Side-chain recognition between a minibinder and a CoA-binding domain-containing protein

The site on this CoA-binding domain-containing protein asks a binder to meet several kinds of chemistry at once: a lysine-bearing polar edge, a nonpolar helical patch, and proline-containing loops with exposed backbone. An 83-residue minibinder addresses them with two helices and a loop. All effects on binding described here, like the structures behind them, are computed and have not been measured.

Target sequence: MTTLDPIDQFLQGNVFAVVGASDNRQKYGNKVLMAYLKSGYRAIPVNPTADEIEGQVVYPNLSAIAEPVHGVSVITPPSVTEKVVREAIDLGIQHIWLQPGAESETAIRIAQEAGVEMLHSGPCLLVALALR

Starting binder sequence: DENEKYVEEKGNEMEEVLEFVRENKIKDKELIKLIDEFFYAYSHFDIRVNYPEEKDEEKLKKLYERIKKTFKKIMKKVRKFKQ

Modelled complex:
């Protein structure tokens, strides 16, 4: 209980939203989505303009997802990240993982104040999933 | 952009390296840390190029150089495992 790695805690759920997912396989947002799917998780791409990515139905934002979401992986610039984190908190989502480059001091602060479990400022999801 | 194409190419190559590490159960902590550092910089770079209003040319140059440096170090170590 007290020794569980924060990454392992994050990965205890089965349904993840990928904000900033991409249909371009050269982009990190695609690689993250595929890493979840290859590891056996349900991964829901969130992208304002795409309809389908890698066979998954795409939603324009977190609020549009009609099922419970355990955790959110965020692959957006800091200003967008702030909006995504506020939305996730408003929806009661309790696990957020900001990918490197997505960090916003404001987003980190508001998640901390809300009691949301947040991974940030270091670990890369792609490596973590590949080595587990 | 030449730097963007380089980063995309090396990102794909590094995914292959990561699969190699996984398949061969390599536990070299220094190698794994370098791969993590590569993808840290890669993710940063990718986000900034995908959102034009968030581009920072000076930051992109620093990320590009870090990607180059870590890639070279990683490949040097990987070659030793393949020999």
């Amino acid at each position: 209980m007290t020794t569980l790695d924060p990454i392992d805690q994050f990965l205890q759920g089965n349904v993840f939203a990928v904000v900033g997912a991409s249909d371009n396989r050269q982009k990190y947002g695609n690689k993250v989505l595929m890493a979840y799917l290859k590891s056996g998780y349900r991964a829901i791409p969130v992208n304002p303009t795409a309809d389908e990515i890698e066979g998954q139905v795409v939603y324009p934002n977190l609020s549009a997802i009609a099922e419970p979401v355990h955790g959110v992986s965020v692959i957006t610039p800091p200003s967008v990240t702030e909006k995504v984190v506020r939305e996730a908190i408003d929806l009661g989502i309790q696990h957020i993982w900001l990918q490197p480059g997505a960090e916003s001091e404001t987003a980190i602060r508001i998640a901390q104040e809300a009691g949301v479990e947040m991974l940030h400022s270091g670990p890369c999801l792609l490596v973590a999933l590949a080595l587990r | 952009d030449e730097n963007e194409k380089y980063v995309e190419e090396k990102g794909n190559e590094m995914e292959e390296v990561l699969e190699f590490v996984r398949e061969n159960k390599i536990k070299d902590k220094e190698l794994i840390k370098l791969i993590d550092e590569f993808f840290y910089a890669y993710s940063h770079f990718d986000i900034r190029v995908n959102y034009p209003e968030e581009k920072d040319e000076e930051k992109l140059k620093k990320l590009y150089e870090r990607i180059k440096k870590t890639f070279k170090k990683i490949m040097k170590k990987v070659r030793k495992f393949k020999q």

Each mutant is compared with the parent sequence, meaning the best design so far. Substitutions always refer to the binder and are carried forward only when the predicted effect is positive.

The first mutant is R22I/F39L/Y51I. In the parent, R22 rests on target A130, F39 on target C124, L126 and V127, and Y51 on target T76 and P77. The predicted effect is negative. I22 still reaches A130, but L39 loses V127 and I51 loses T76, suggesting that the smaller side chains cover the site less completely.

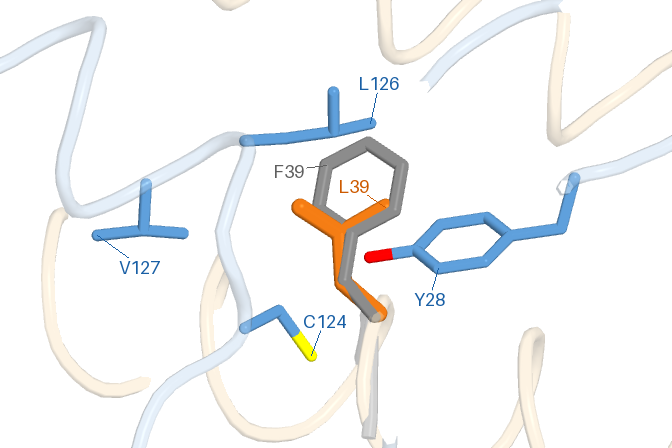
F39L beside target Y28, C124, L126 and V127, with the old side chain gray, the new one orange and target residues blue. In every panel, a dashed line is a polar contact in that particular model; a bond that most other predictions lack is treated as absent in the text.

E15F/D46Q/N50T falls on three polar links: a salt bridge from E15 to target K31, and hydrogen bonds from D46 to the target Y28 backbone and from N50 to target K27. Its predicted effect is negative. F15 reaches target L126, but Q46 bonds to the target Q26 backbone instead, and T50 only grazes K27. The added nonpolar contact apparently fails to offset the disturbed polar network.

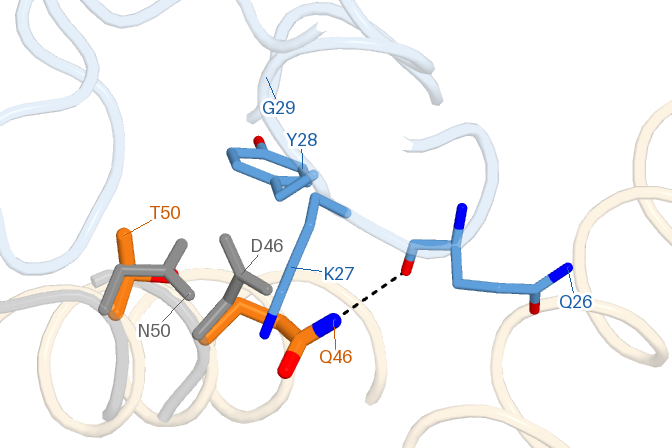
D46Q and N50T with target Q26, K27, Y28 and G29.

In the first helix, E8A/E15P/L18S replaces the glutamates paired with target K27 and K31, and a leucine lying against target V127, A130 and L131. The predicted effect is strongly negative. Both salt bridges disappear, and serine hardly reaches the nonpolar patch. Proline, which lacks a backbone amide hydrogen, may also destabilize the helix.

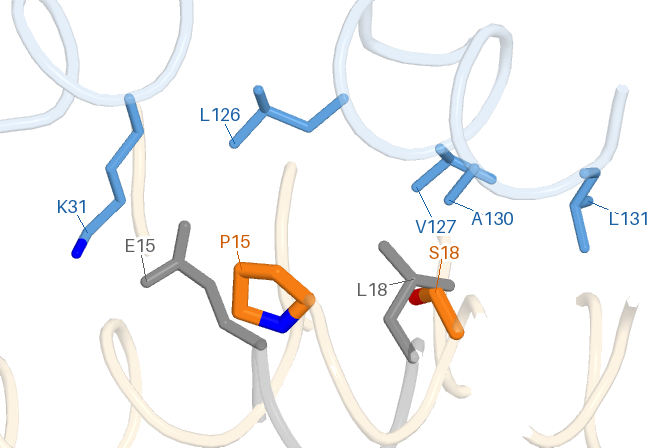
L18S and E15P with target K31, L126, V127, A130 and L131.

Next comes I47S/E54L. I47, on the second helix, nestles among target I75, T76, P77, G101 and A102, while loop residue E54 touches P77. The pair has a negative predicted effect. S47 retains only G101, and L54 shifts to target P78. Serine is probably too small and polar to fill the space between the target loops.

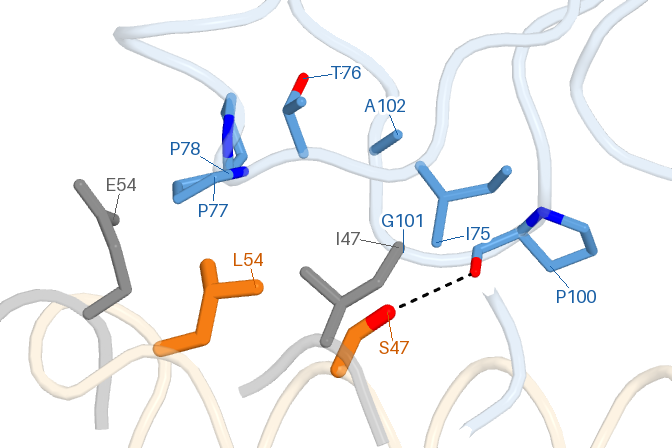
I47S and E54L with target I75 to P78 and P100 to A102.

In N12L/S43Y/E54K, the original asparagine hydrogen-bonds to target Q26 and K31, the serine sits against target Y28 and bonds to the P100 backbone, and the glutamate meets target P77. Here the prediction is strongly negative. Those hydrogen bonds vanish, and K54 finds no lasting partner. Y43 extends to target C124 and L126 while binder F39 and Y42 lose contacts, so the ring may crowd its neighbors.

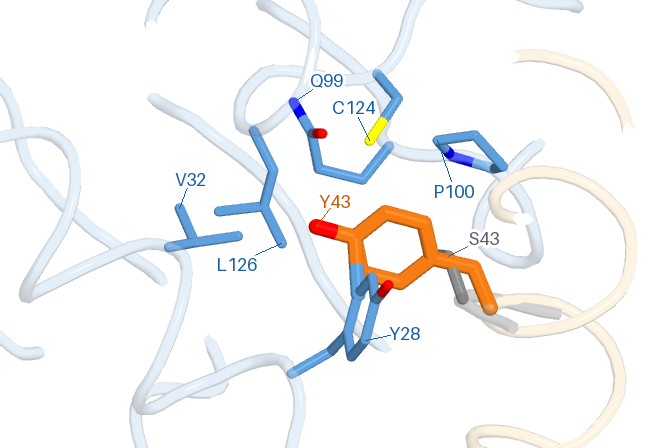
S43Y among target Y28, P100, C124 and L126.

L18F/I47L/V49T changes the leucine facing the target's nonpolar helix, the isoleucine between its loops, and a valine that skims target K27. The predicted effect is neutral, and the parent sequence stays. F18 and L47 keep their predecessors' partners, while T49 hydrogen-bonds to K27. Both nonpolar positions seem to tolerate some change of shape.

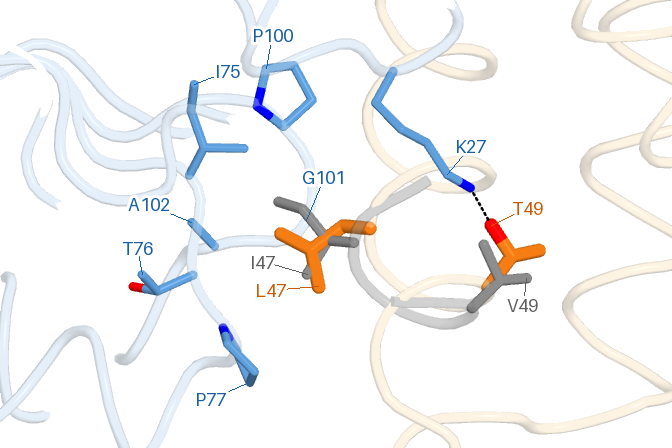
I47L and V49T with target K27, I75 to P77 and P100 to A102.

E15K/H44R puts positive charges in place of the glutamate paired with target K31 and the histidine that bonds to the backbone of target P100 and G101. The prediction is essentially unchanged. K15 and R44 still lie against those residues, without the salt bridge or hydrogen bonds, while binder Y42 gains a bond to K31. The lost links may be dispensable or compensated.

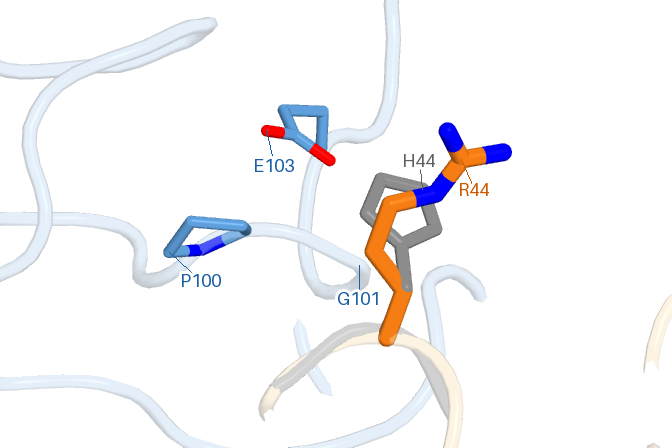
H44R beside target P100, G101 and E103.

With E15W/I47Y/Y51I, the substitutions fall on the partner of target K31 and on both residues covering target T76 and P77. A large negative effect is predicted. W15 adds target L126, but Y47 loses target I75, P77 and A102, and I51 loses T76. Tyrosine plausibly fits poorly in a recess that accepts isoleucine or leucine, although its contribution is not isolated.

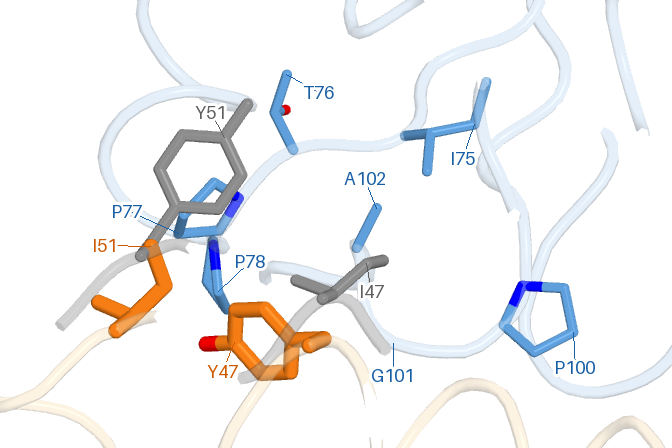
I47Y and Y51I with target I75 to P78 and P100 to A102.

E8D/K10M/E15M lies wholly in the first helix, where E8 pairs with target K27, E15 pairs with target K31, and K10 has no regular target partner. The predicted effect is positive, and this mutant becomes the parent sequence. D8 keeps its salt bridge, M10 stays off the interface, and M15 spans target K31 and L126. Binder E4, L18 and I35 gain contacts with target K27, L126 and V127, respectively. Flexible methionine may extend the nonpolar surface without strain, but reaching L126 is no guarantee, since F15 and W15 also do so, and the three substitutions cannot be separated.

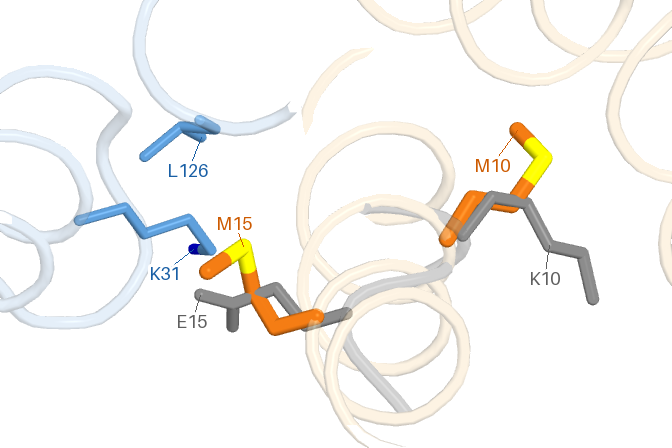
E15M and K10M, shown with target K31 and L126.

On the new parent, H44R/Y51W exchanges the histidine at target P100 and G101 and the tyrosine over target T76 and P77. The predicted effect is neutral, so neither is kept. R44 preserves the main-chain hydrogen bond to P100, which needs no particular side chain. W51 trades T76 for target V80, perhaps an even exchange.

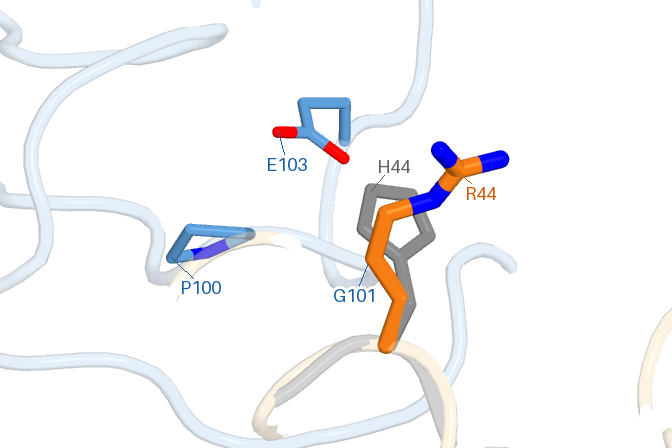
H44R with target P100, G101 and E103.

D36Y/Y40M/D46M runs along the second helix. D36 scarcely meets target V127, Y40 rests on target P100 and G122, and D46 bonds to the target Y28 backbone. No appreciable change is predicted, and the parent stands. Y36 gains target P123, V127 and L131, but M40 loses G122 and M46 gives up the hydrogen bond. Gains and losses may cancel.

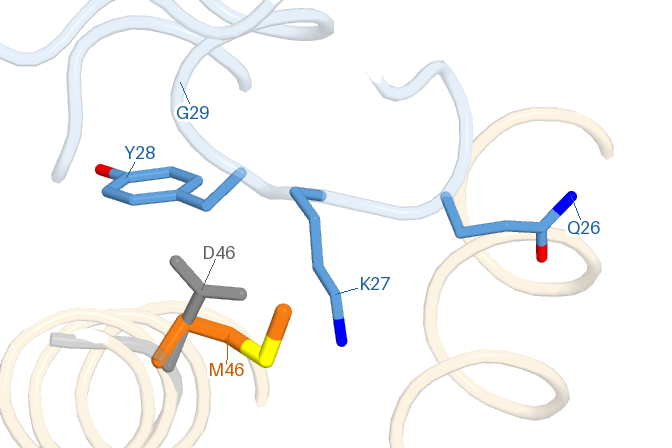
D46M beside target Q26, K27, Y28 and G29.

D46F/E54L replaces the aspartate at target Y28 along with E54, which in this parent touches target P77 and hydrogen-bonds to target S79. The predicted effect is negative. F46 spreads over target K27, Y28, G29 and I75, and L54 stays on P77, but both hydrogen bonds are gone. Since M46 appears tolerable without its bond, the ring's bulk or the change at position 54 may be responsible.

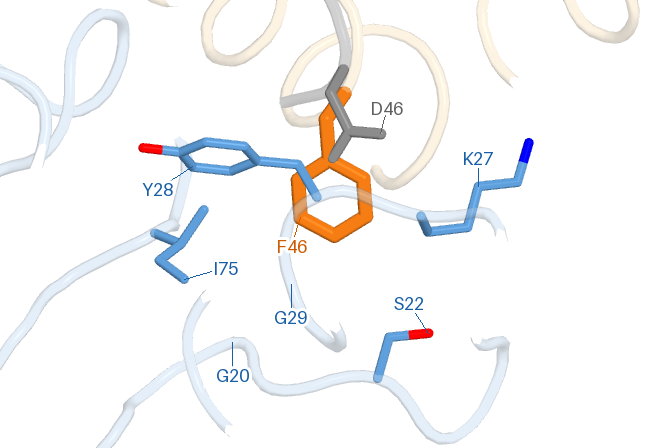
D46F among target K27, Y28, G29 and I75.

Y40M/H44E changes two residues a helical turn apart, the tyrosine against target P100 and G122 and the histidine bonded to the target P100 and G101 backbone. Together they have a neutral predicted effect. M40 keeps both partners, and E44 retains the main-chain bond to P100 while losing the bond to G101. With arginine and glutamate both tolerated, charge seems to matter little at position 44.

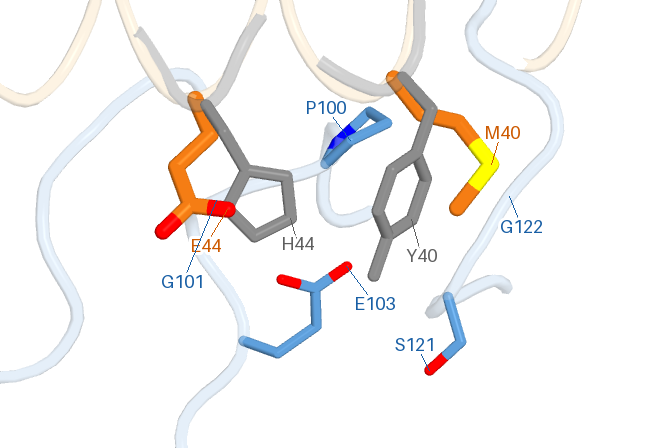
H44E and Y40M with target P100, G101, E103, S121 and G122.

D36Y/F39M/P52E involves the aspartate near target V127, the phenylalanine on target C124, L126 and V127, and a loop proline off the interface. This combination is negative in the prediction. M39 keeps the same partners and Y36 covers target V127 and L131, yet binder Y51 loses target T76 and binder E54 loses target P77 and S79. Removing proline may loosen the binder loop that carries Y51 and E54.

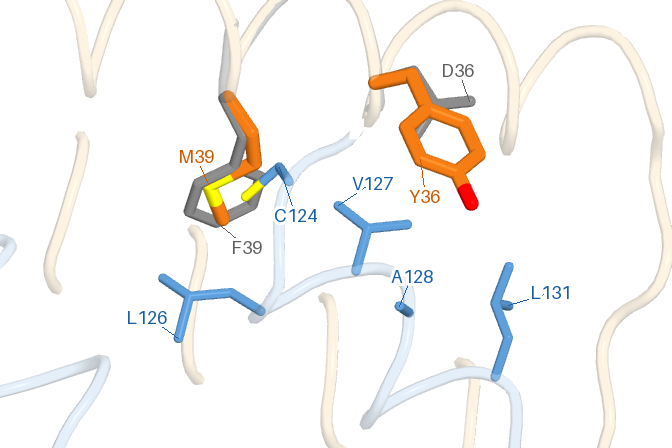
F39M and D36Y with target C124, L126, V127 and L131.

F39M/S43G replaces the same phenylalanine and the serine that lies against target Y28 and bonds to the target P100 backbone. A positive effect is predicted, and both substitutions enter the parent sequence. M39 now meets target Y28 and C124, while G43 makes only glancing contact and loses the hydrogen bond. Elsewhere, binder K27 and R48 gain hydrogen bonds to the backbone of target L131 and G101, respectively, although binder I35 and Y40 lose contacts. Removing the side chain at position 43 may let the helix settle differently, consistent with the apparent crowding by tyrosine there. M39 also occurs in the preceding, unfavorable mutant, and neither substitution is tested alone.

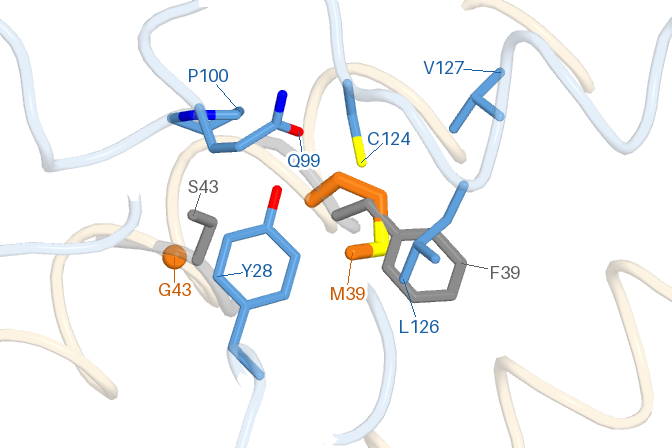
F39M and S43G with target Y28, P100, C124, L126 and V127.

In I35L/Y40M, both original side chains are at the fringe of the interface, I35 just brushing target V127 and Y40 target P100. The predicted effect is neutral, leaving the parent sequence in place. L35 settles against V127, and M40 against target P100 and S121. The contacts do not explain why this extra packing brings no gain.

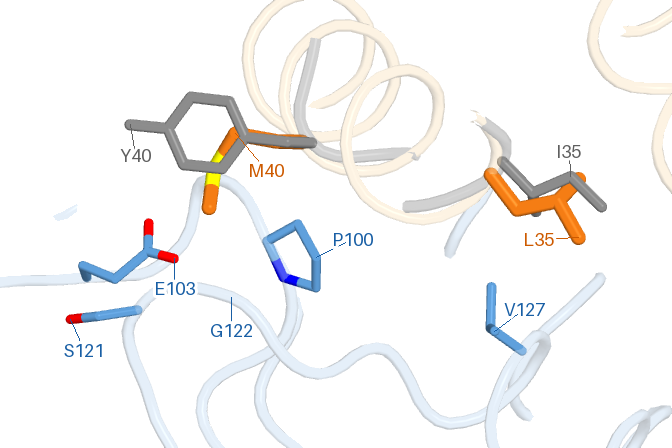
Y40M and I35L with target P100, S121, G122 and V127.

The best design overall carries E8D/K10M/E15M/F39M/S43G. Relative to the starting binder, the predicted effect is strongly positive, and the interface is modelled with confidence.

Final binder sequence: DENEKYVDEMGNEMMEVLEFVRENKIKDKELIKLIDEFMYAYGHFDIRVNYPEEKDEEKLKKLYERIKKTFKKIMKKVRKFKQ

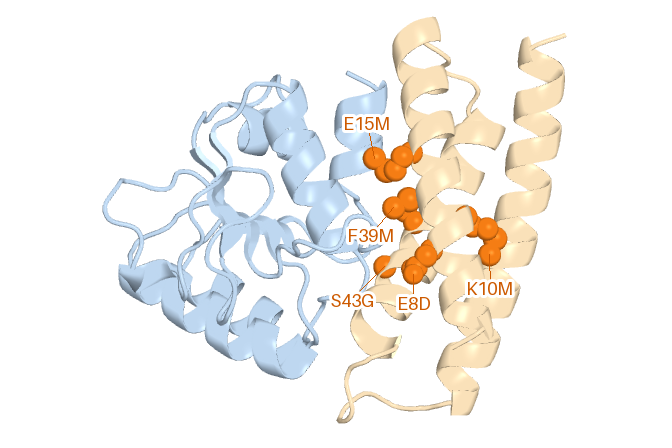
The whole final complex, with the target pale blue, the binder pale orange and the side chains that differ from the start as orange spheres.

Against this target, the predictions favor a branched aliphatic residue, isoleucine or leucine, at binder position 47 between the target loops, with an aromatic residue at 51 over target P77. They favor leucine or phenylalanine at 18 on the nonpolar helix and, in the combinations tried, methionine at 15 and 39 with glycine at 43. Along the polar edge, the favored design presents acidic residues at 4, 8 and 46 near target Q26 and K27, and an asparagine at 12 that bonds to target Q26 and K31. Binder positions 40 and 44 appear permissive. Although each appears only alongside other substitutions, the choices to avoid are aromatic rings at 43, 46 or 47, serine at 18 or 47, proline within the first helix, isoleucine at 51, and replacement of binder P52 or E54.